# A minibinder against phosphoribosyl-ATP pyrophosphatase

The binder covers a largely helical surface of phosphoribosyl-ATP pyrophosphatase, a histidine biosynthesis enzyme, here from Alphaproteobacteria. This surface includes an arginine-bearing helix, the loop that follows it, several tyrosines and a patch of acidic residues.

Target sequence: MSEKLTVLTRLFKTIEARSNDDPTKSYTASLLSEGKEKCISKLKEEALETVEAAEKDDVSQIIYESADLIYHLLVLLKKFDIDPEQVYEELEKREGKTGLRN

Starting binder, 93 residues: SDLAPLTAEEKELLKGLMLRARERVLKKVSDPALRKEVLKHVELVLPNIDRSKNLMELMTGQIDVAAGNKEAGRLMREPFERAVAEVQRRRAQ

Predicted complex (target, then binder):
């Protein structure tokens, strides 16, 4: 485990490392340099493409578009300086809840 | 082994393989817009090779490259996988 990070962890580290790169040499840098509105717009676009693939029952395209969706979600989190671990922790909080405080 | 550092020779091998694959793909693509996307995709591949410390970083960084040119990324996916596999094959000798 400690020798090999999950693909999501590695991907976010790459996004972080490239966030200050030359926008002409990194797509991540290009997105982040254009402001939060661009990050939001691209996330909406990928979500719609995933939905369209699902409406067509195209399993391979659902997988492909879901990967693009996850990538763009991670870029949005980076734009707002949110560590993805905070999202995973939120999901963990929801696991095993009895509903007493939710 | 995918975490072993990429040597300068391995980086040059990867670049050569990707440039040759670009040419093979371009011979099969007639749409001018898609040809431009393939060219731009490979222009992003080369700096990704240079800055990667190992194959794992290279493969993860390719996600960034493919996100910029989605259609070209699909066309270049198999050539990229074969280029990585060639380095792995030579390391196994």

All structures and outcomes here are computed, and none has been measured experimentally. Each trial mutates the incumbent, the best design so far, and is compared with it. At the start, binder helix 2 meets target Arg18, Asp21 and Lys25. Helix 3 runs from target Arg10 and Leu11 to Tyr27 and Tyr71, and helix 4 faces the acidic patch.

## The acidic patch and the Arg18 region

Trial 1 introduces K70Y, and the prediction is much looser binding. Binder Lys70, on helix 4, forms salt bridges with target Glu46, Glu49, Glu65 and Asp68 and rests against Tyr64. The tyrosine variant has no reliable pose, probably because a neutral ring cannot balance this cluster of carboxylates.

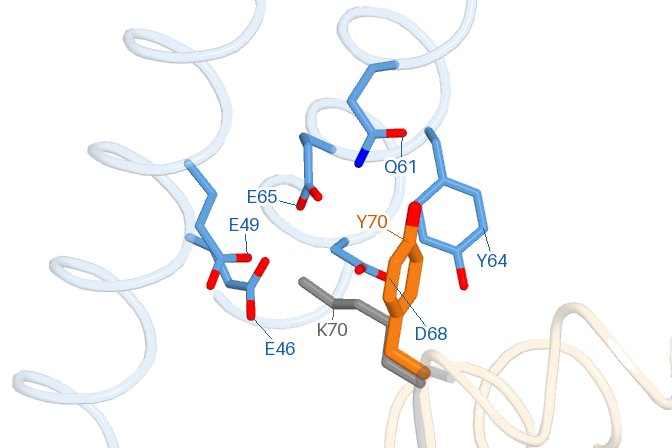
K70Y laid onto the earlier design's pose near target Glu46, Glu49, Glu65 and Asp68, with the old side chain gray, the new one orange and target residues blue. Only one of the repeated predictions is pictured each time, with dashes for its possible hydrogen bonds; the discussion ignores those that don't recur across predictions.

Trial 2 makes G61E, and predicted binding is greatly diminished. Binder Gly61, on helix 3, hydrogen-bonds to target Arg18 through its backbone. Glutamate could in principle pair with that arginine, yet the complex cannot be modelled with confidence. The close backbone approach may leave little room for a side chain.

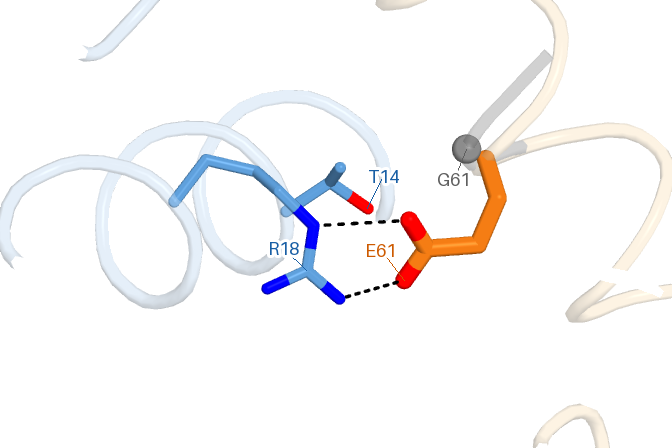
G61E with target Thr14 and Arg18.

In trial 3, N48M appears to compromise modelled binding severely. The amide of binder Asn48, on helix 2, hydrogen-bonds to target Arg18. Methionine is longer and a poor hydrogen-bond partner, which may explain why the variant finds no dependable placement.

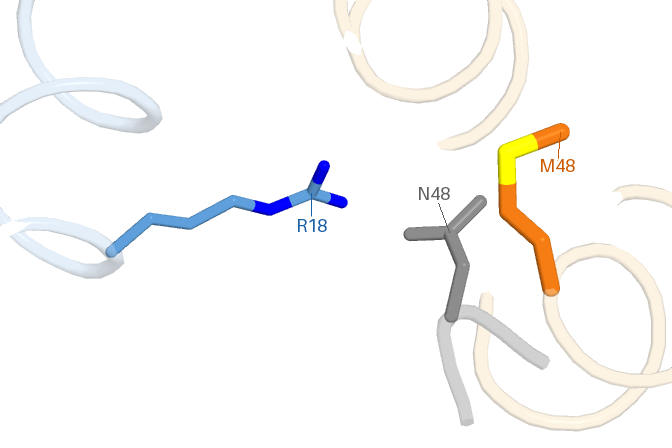
N48M with target Arg18.

Trial 4 evaluates T60Y+D64W, and the computed call is strongly unfavorable. On helix 3, binder Thr60 lies against target Arg10 and Leu11, while Asp64 forms a salt bridge with Arg18 and hydrogen bonds with Thr28 and Tyr71. The variant's pose is uncertain. The large rings plausibly crowd this face of the helix, although their effects cannot be separated.

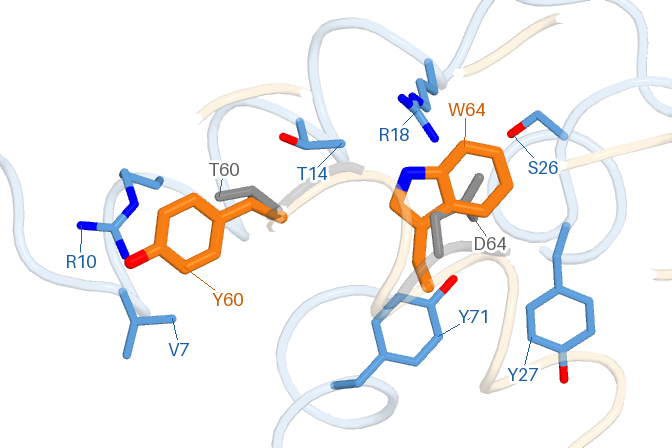
T60Y+D64W laid onto the earlier design's pose, with target Arg10, Thr14, Arg18, Tyr27 and Tyr71.

## The Lys25 loop and the nearby tyrosines

Trial 5 introduces P47Y, and the prediction is much tighter binding. Binder Pro47, on helix 2, has no persistent target contact, whereas tyrosine reaches target Lys25. An aromatic ring suits the aliphatic stretch of a lysine, and removing proline may also ease the helix. Binder Asp64 gains contact with target Ser26, while hydrogen bonds from binder Arg51, Asp64 and Lys70 to target Lys25, Tyr71 and Tyr64, respectively, disappear. This variant becomes the incumbent.

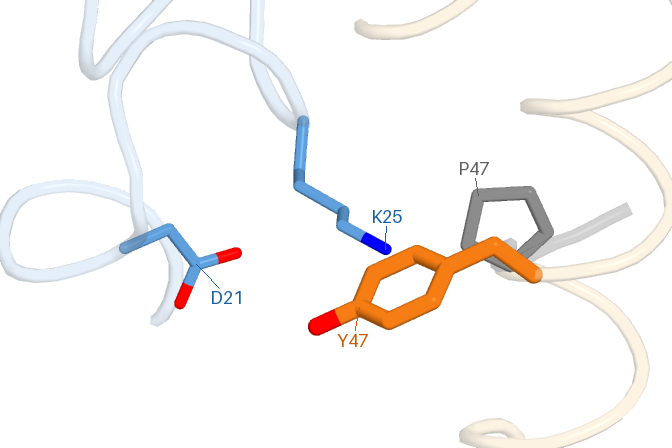
P47Y with target Asp21 and Lys25.

Trial 6 combines A67I+K70Y, and predicted binding falls sharply. On helix 3, binder Ile67 keeps the alanine's contacts with target Tyr27 and Tyr71 and adds His72. Binder Tyr70, however, only grazes the acidic patch, and the lysine's salt bridges are gone. Given trial 1, the lost charge is the likelier cause, and the isoleucine's own effect remains unknown.

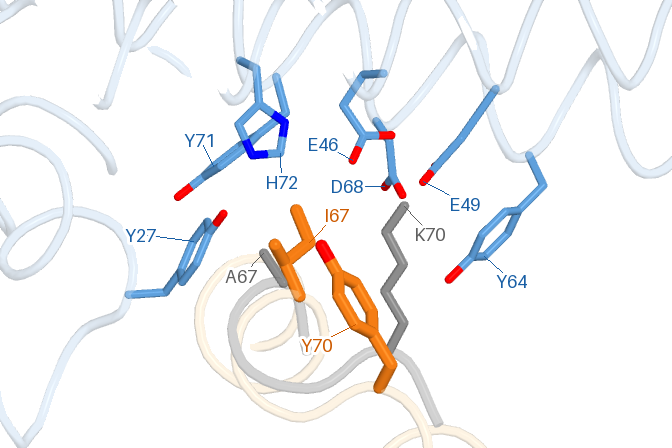
A67I+K70Y with target Tyr27, Glu46, Glu49, Asp68, Tyr71 and His72.

In trial 7, Y47D+G68I appears to weaken modelled binding. Binder Gly68, on helix 3, scarcely reaches target Tyr27, while isoleucine lies against Lys25, Ser26 and Tyr27. Binder Asp47 gives up the ring's contact with target Lys25 and forms no lasting salt bridge in its place. Binder Arg51, Ala67 and Lys70 also lose contacts with target Arg18, Tyr71 and Glu49, respectively. The added hydrophobic contact seems not to repay these losses.

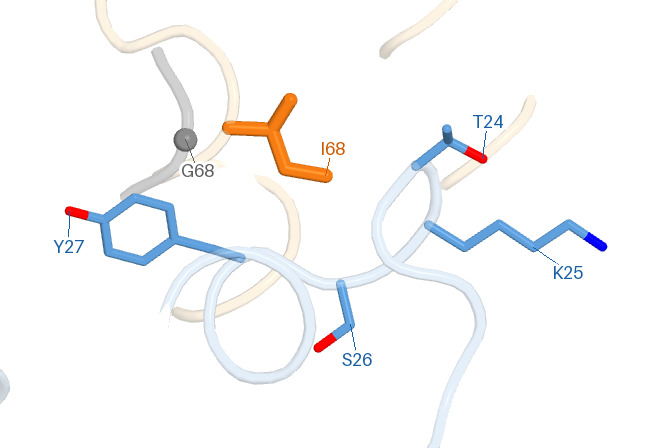
G68I with target Lys25, Ser26 and Tyr27.

Trial 8 evaluates K11R+D64A, and the computed call is favorable. Binder position 11, on helix 1, makes no sustained target contact as either residue. Binder Asp64 gives up its salt bridge with target Arg18 and its hydrogen bonds to Ser26, Tyr27 and Thr28, leaving alanine against Tyr71. Meanwhile, binder Tyr47 gains contact and a hydrogen bond with target Asp21, and binder Arg51 bonds to the backbone of target Ala17.

Burying a carboxylate may cost more than its bonds return, or the smaller residue may let the helices settle. Neither mutation is tested alone, and both enter the incumbent.

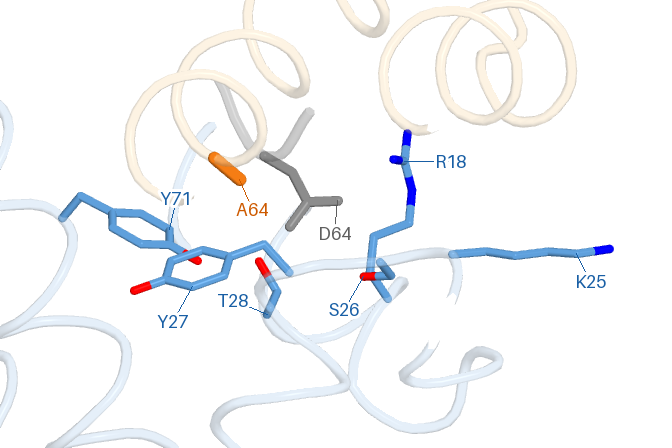
D64A with target Arg18, Ser26, Tyr27, Thr28 and Tyr71.

Trial 9 introduces L44A, and the prediction is steady binding. Binder Leu44, on helix 2, touches target Lys25, which alanine does not consistently reach. Binder Tyr47, Ser52 and Lys70 also shed interactions with target Asp21, Arg18 and Glu65, respectively. The leucine seems dispensable, perhaps because Tyr47 covers the same lysine. The incumbent is unchanged.

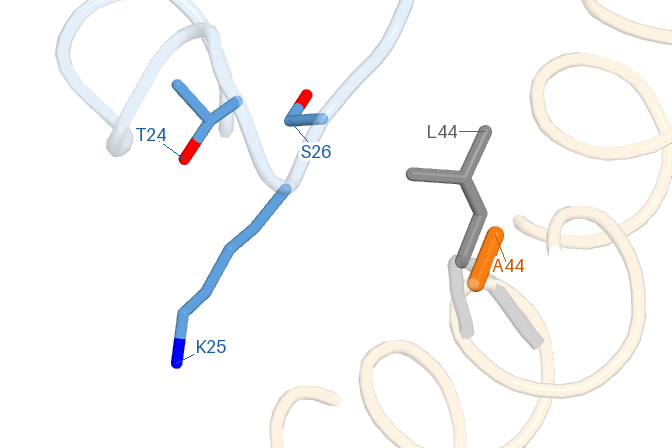
L44A with target Thr24, Lys25 and Ser26.

## The Arg10 helix and the interface margins

Trial 10 makes T60V+A64I, and predicted binding is greatly diminished. Binder Val60 keeps the threonine's contacts with target Arg10 and Leu11 and adds Thr14. Binder Ile64 extends from target Tyr71 to Thr14 and Tyr27. Elsewhere, binder Tyr47 loses its close fit against target Asp21, as does binder Lys70 against target Glu65. Valine is about the size of threonine, so the bulkier isoleucine may be shifting the binder, but neither change is isolated.

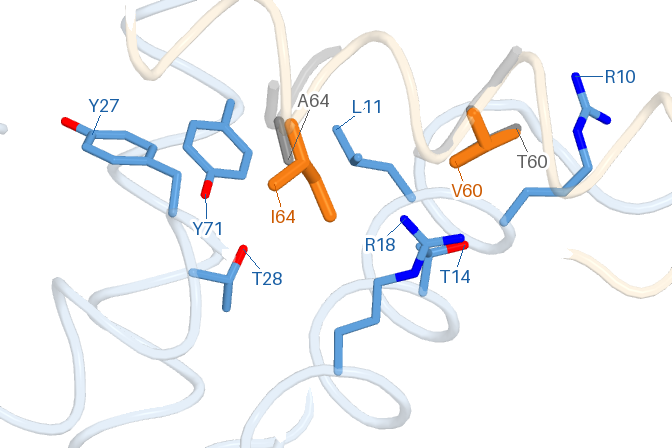
T60V+A64I with target Arg10, Leu11, Thr14, Tyr27 and Tyr71.

In trial 11, G61S+A64N appears to compromise modelled binding badly. In the incumbent, binder Gly61 just brushes target Thr14, and Ala64 sits against target Tyr71. The variant has no trustworthy pose. Both mutations add volume and polarity, so the result is consistent with a close fit along helix 3, without showing which position objects.

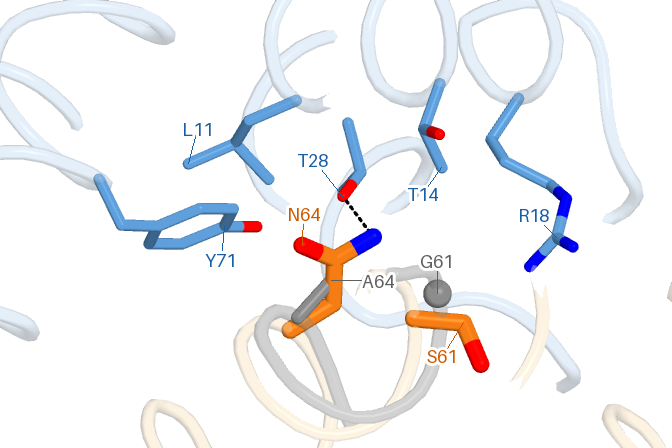
G61S+A64N with target Thr14, Arg18, Thr28 and Tyr71.

Trial 12 evaluates L44A+E71K, and the computed call is favorable. Binder Ala44 keeps only a glancing contact with target Lys25, and binder position 71, on helix 4, has no stable target contact before or after. Binder Ala67 and Lys70 lose close contact with target Tyr27 and Glu65, so the contacts do not explain the gain.

Because L44A alone is neutral on the same incumbent, the benefit probably comes from E71K, by itself or in combination. Reversing a negative charge beside binder Lys70 may improve long-range attraction to the acidic patch. Both mutations are carried forward.

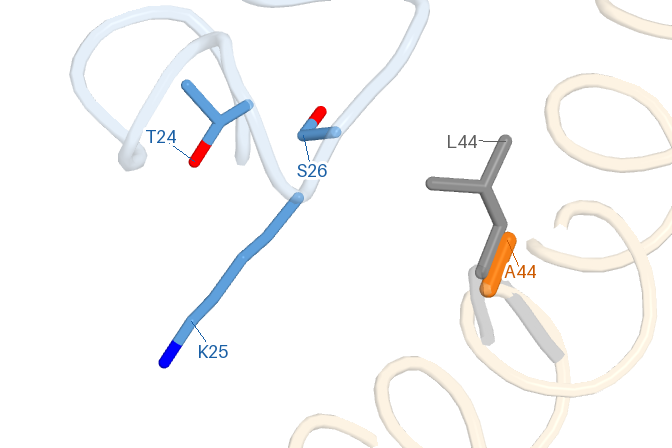
L44A with target Thr24, Lys25 and Ser26.

Trial 13 introduces M56E, and the prediction is essentially unchanged binding. At binder position 56, on helix 3, methionine and glutamate both lie against target Arg10. No salt bridge appears despite the opposite charges, suggesting that either chain supplies a similar contact. The incumbent keeps methionine.

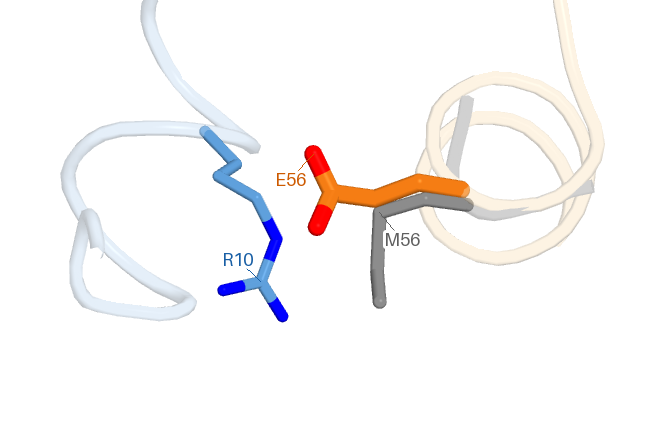
M56E with target Arg10.

## Tyr64, the acidic patch and Asp21

Trial 14 combines I63K+R74Y, and predicted binding drops steeply. Binder Ile63, on helix 3, makes a hydrophobic contact with target Leu11, whereas lysine only skims Val7 and Leu11. On helix 4, binder Tyr74 keeps the arginine's contact with target Tyr64 but loses its hydrogen bond to Gln61. The pair puts a charge beside a nonpolar spot and removes one near the acidic patch, and either could account for the loss.

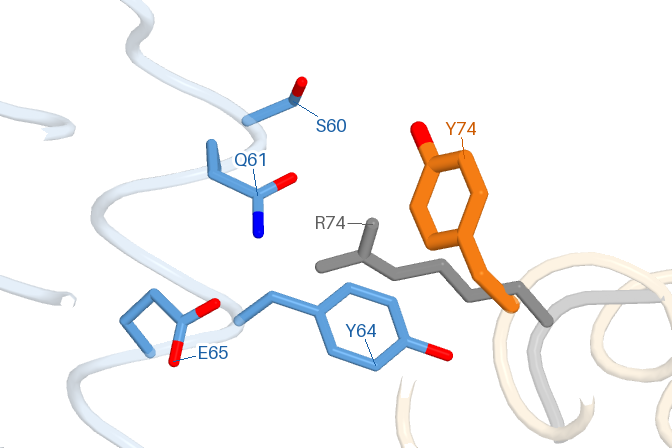
R74Y with target Gln61, Tyr64 and Glu65.

In trial 15, K70M appears to reduce modelled binding. Binder Met70 lies against target Tyr64 and Asp68 and hydrogen-bonds to Tyr64 through its backbone, but the salt bridges vanish. Binder Thr60 gains a hydrogen bond to target Arg10, while binder Tyr47 loses close contact with target Asp21. Methionine resembles lysine in length and flexibility, so this trial and the tyrosine variants together point to the importance of positive charge.

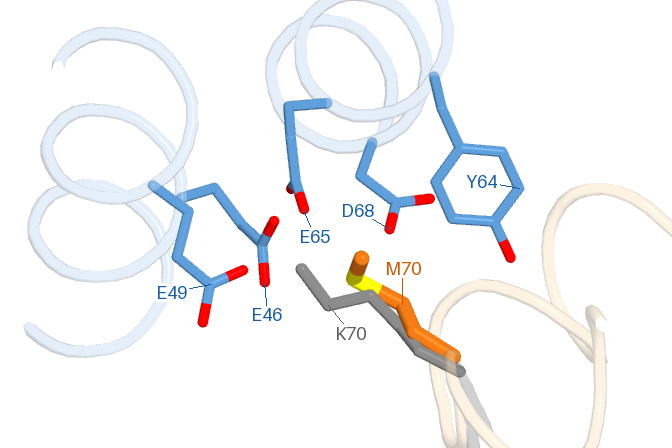
K70M with target Glu46, Glu49, Tyr64, Glu65 and Asp68.

Trial 16 evaluates the reversion Y47P, and the computed call is strongly unfavorable. Proline gives up the binder tyrosine's hydrogen bond to target Asp21 and its ring contacts with Asp21 and Lys25. Binder Arg51 also loses its bond to the target Ala17 backbone, although binder Ala67 regains target Tyr27. This mirrors trial 5 and shows that the predicted value of Tyr47 persists alongside the later mutations.

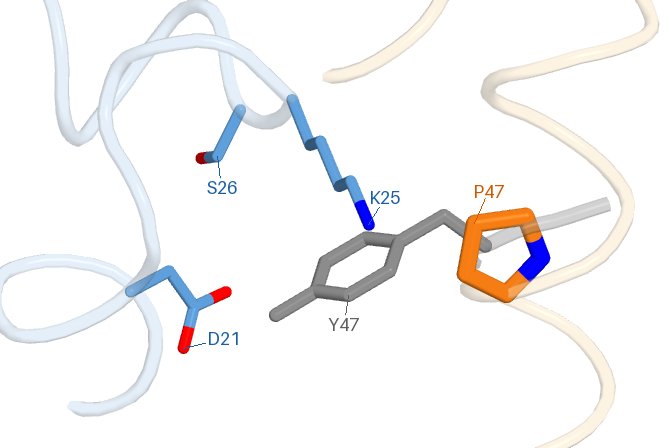
Y47P with target Asp21, Lys25 and Ser26.

Trial 17 introduces N48Y+S52P, and the prediction is looser binding. Binder Tyr48 lies against target Arg18, Asp21 and Ser26 and hydrogen-bonds to the latter two, but lacks the asparagine's bond to Arg18. In the binder loop, Pro52 drops the serine's faint contact with that arginine. Binder Gly61 and Ala67 regain target Arg18 and Tyr27, while binder Tyr47 loses target Asp21 and binder Arg51 loses target Ala17. The new ring may compete with Tyr47, though the proline could also distort the loop.

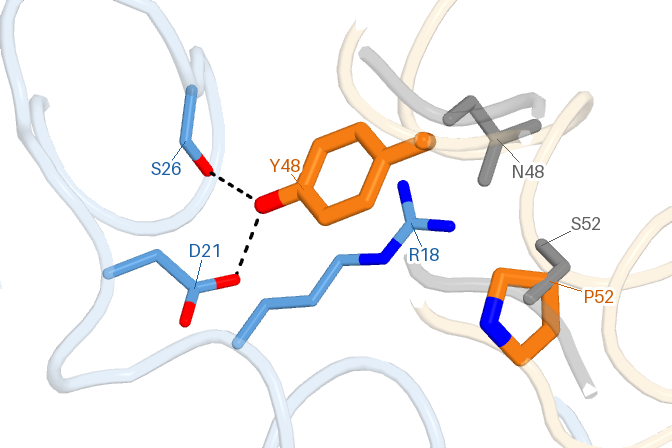
N48Y+S52P with target Arg18, Asp21 and Ser26.

## The complete interface

The best design overall comes from trial 12 and carries K11R+L44A+P47Y+D64A+E71K. Its interface is modelled with confidence, and it is predicted to bind much better than the starting design.

Final binder: SDLAPLTAEERELLKGLMLRARERVLKKVSDPALRKEVLKHVEAVLYNIDRSKNLMELMTGQIAVAAGNKKAGRLMREPFERAVAEVQRRRAQ

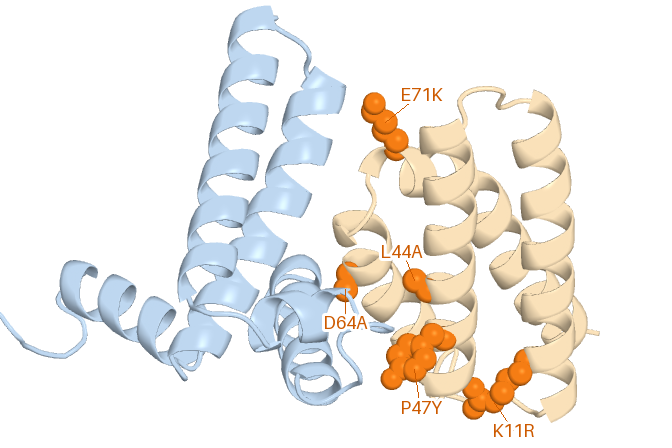
The whole final complex, with the target pale blue, the binder pale orange and side chains that differ from the start shown as orange spheres.

The predictions favor a binder anchored at both the target's loop and its acidic patch. At the loop, binder Tyr47 offers a ring to target Lys25 and a hydroxyl to Asp21. Beside it, the short, polar binder Asn48 bonds to target Arg18, and binder Arg51, never varied, pairs with target Asp21. At the patch, binder position 70 calls for a positive side chain that reaches target Glu46, Glu49, Glu65 and Asp68. Binder Arg74 adds contacts with target Gln61 and Tyr64, and a neighboring lysine at binder position 71 probably helps.

Between these anchors, the predictions favor a low profile on helix 3: glycine at 61, threonine at 60, alanines at 64 and 67 against target Tyr71, and hydrophobic Ile63 against target Leu11. Apart from the glycine, these preferences rest on paired mutations and are less certain. Binder positions 44 and 56 tolerate the substitutions tried.

The predictions argue against neutralizing binder Lys70, replacing Tyr47 with proline, enlarging Asn48 or adding bulk to the middle of helix 3. On this surface, extra contacts do not reliably improve predicted binding, particularly when they come at the expense of either anchor.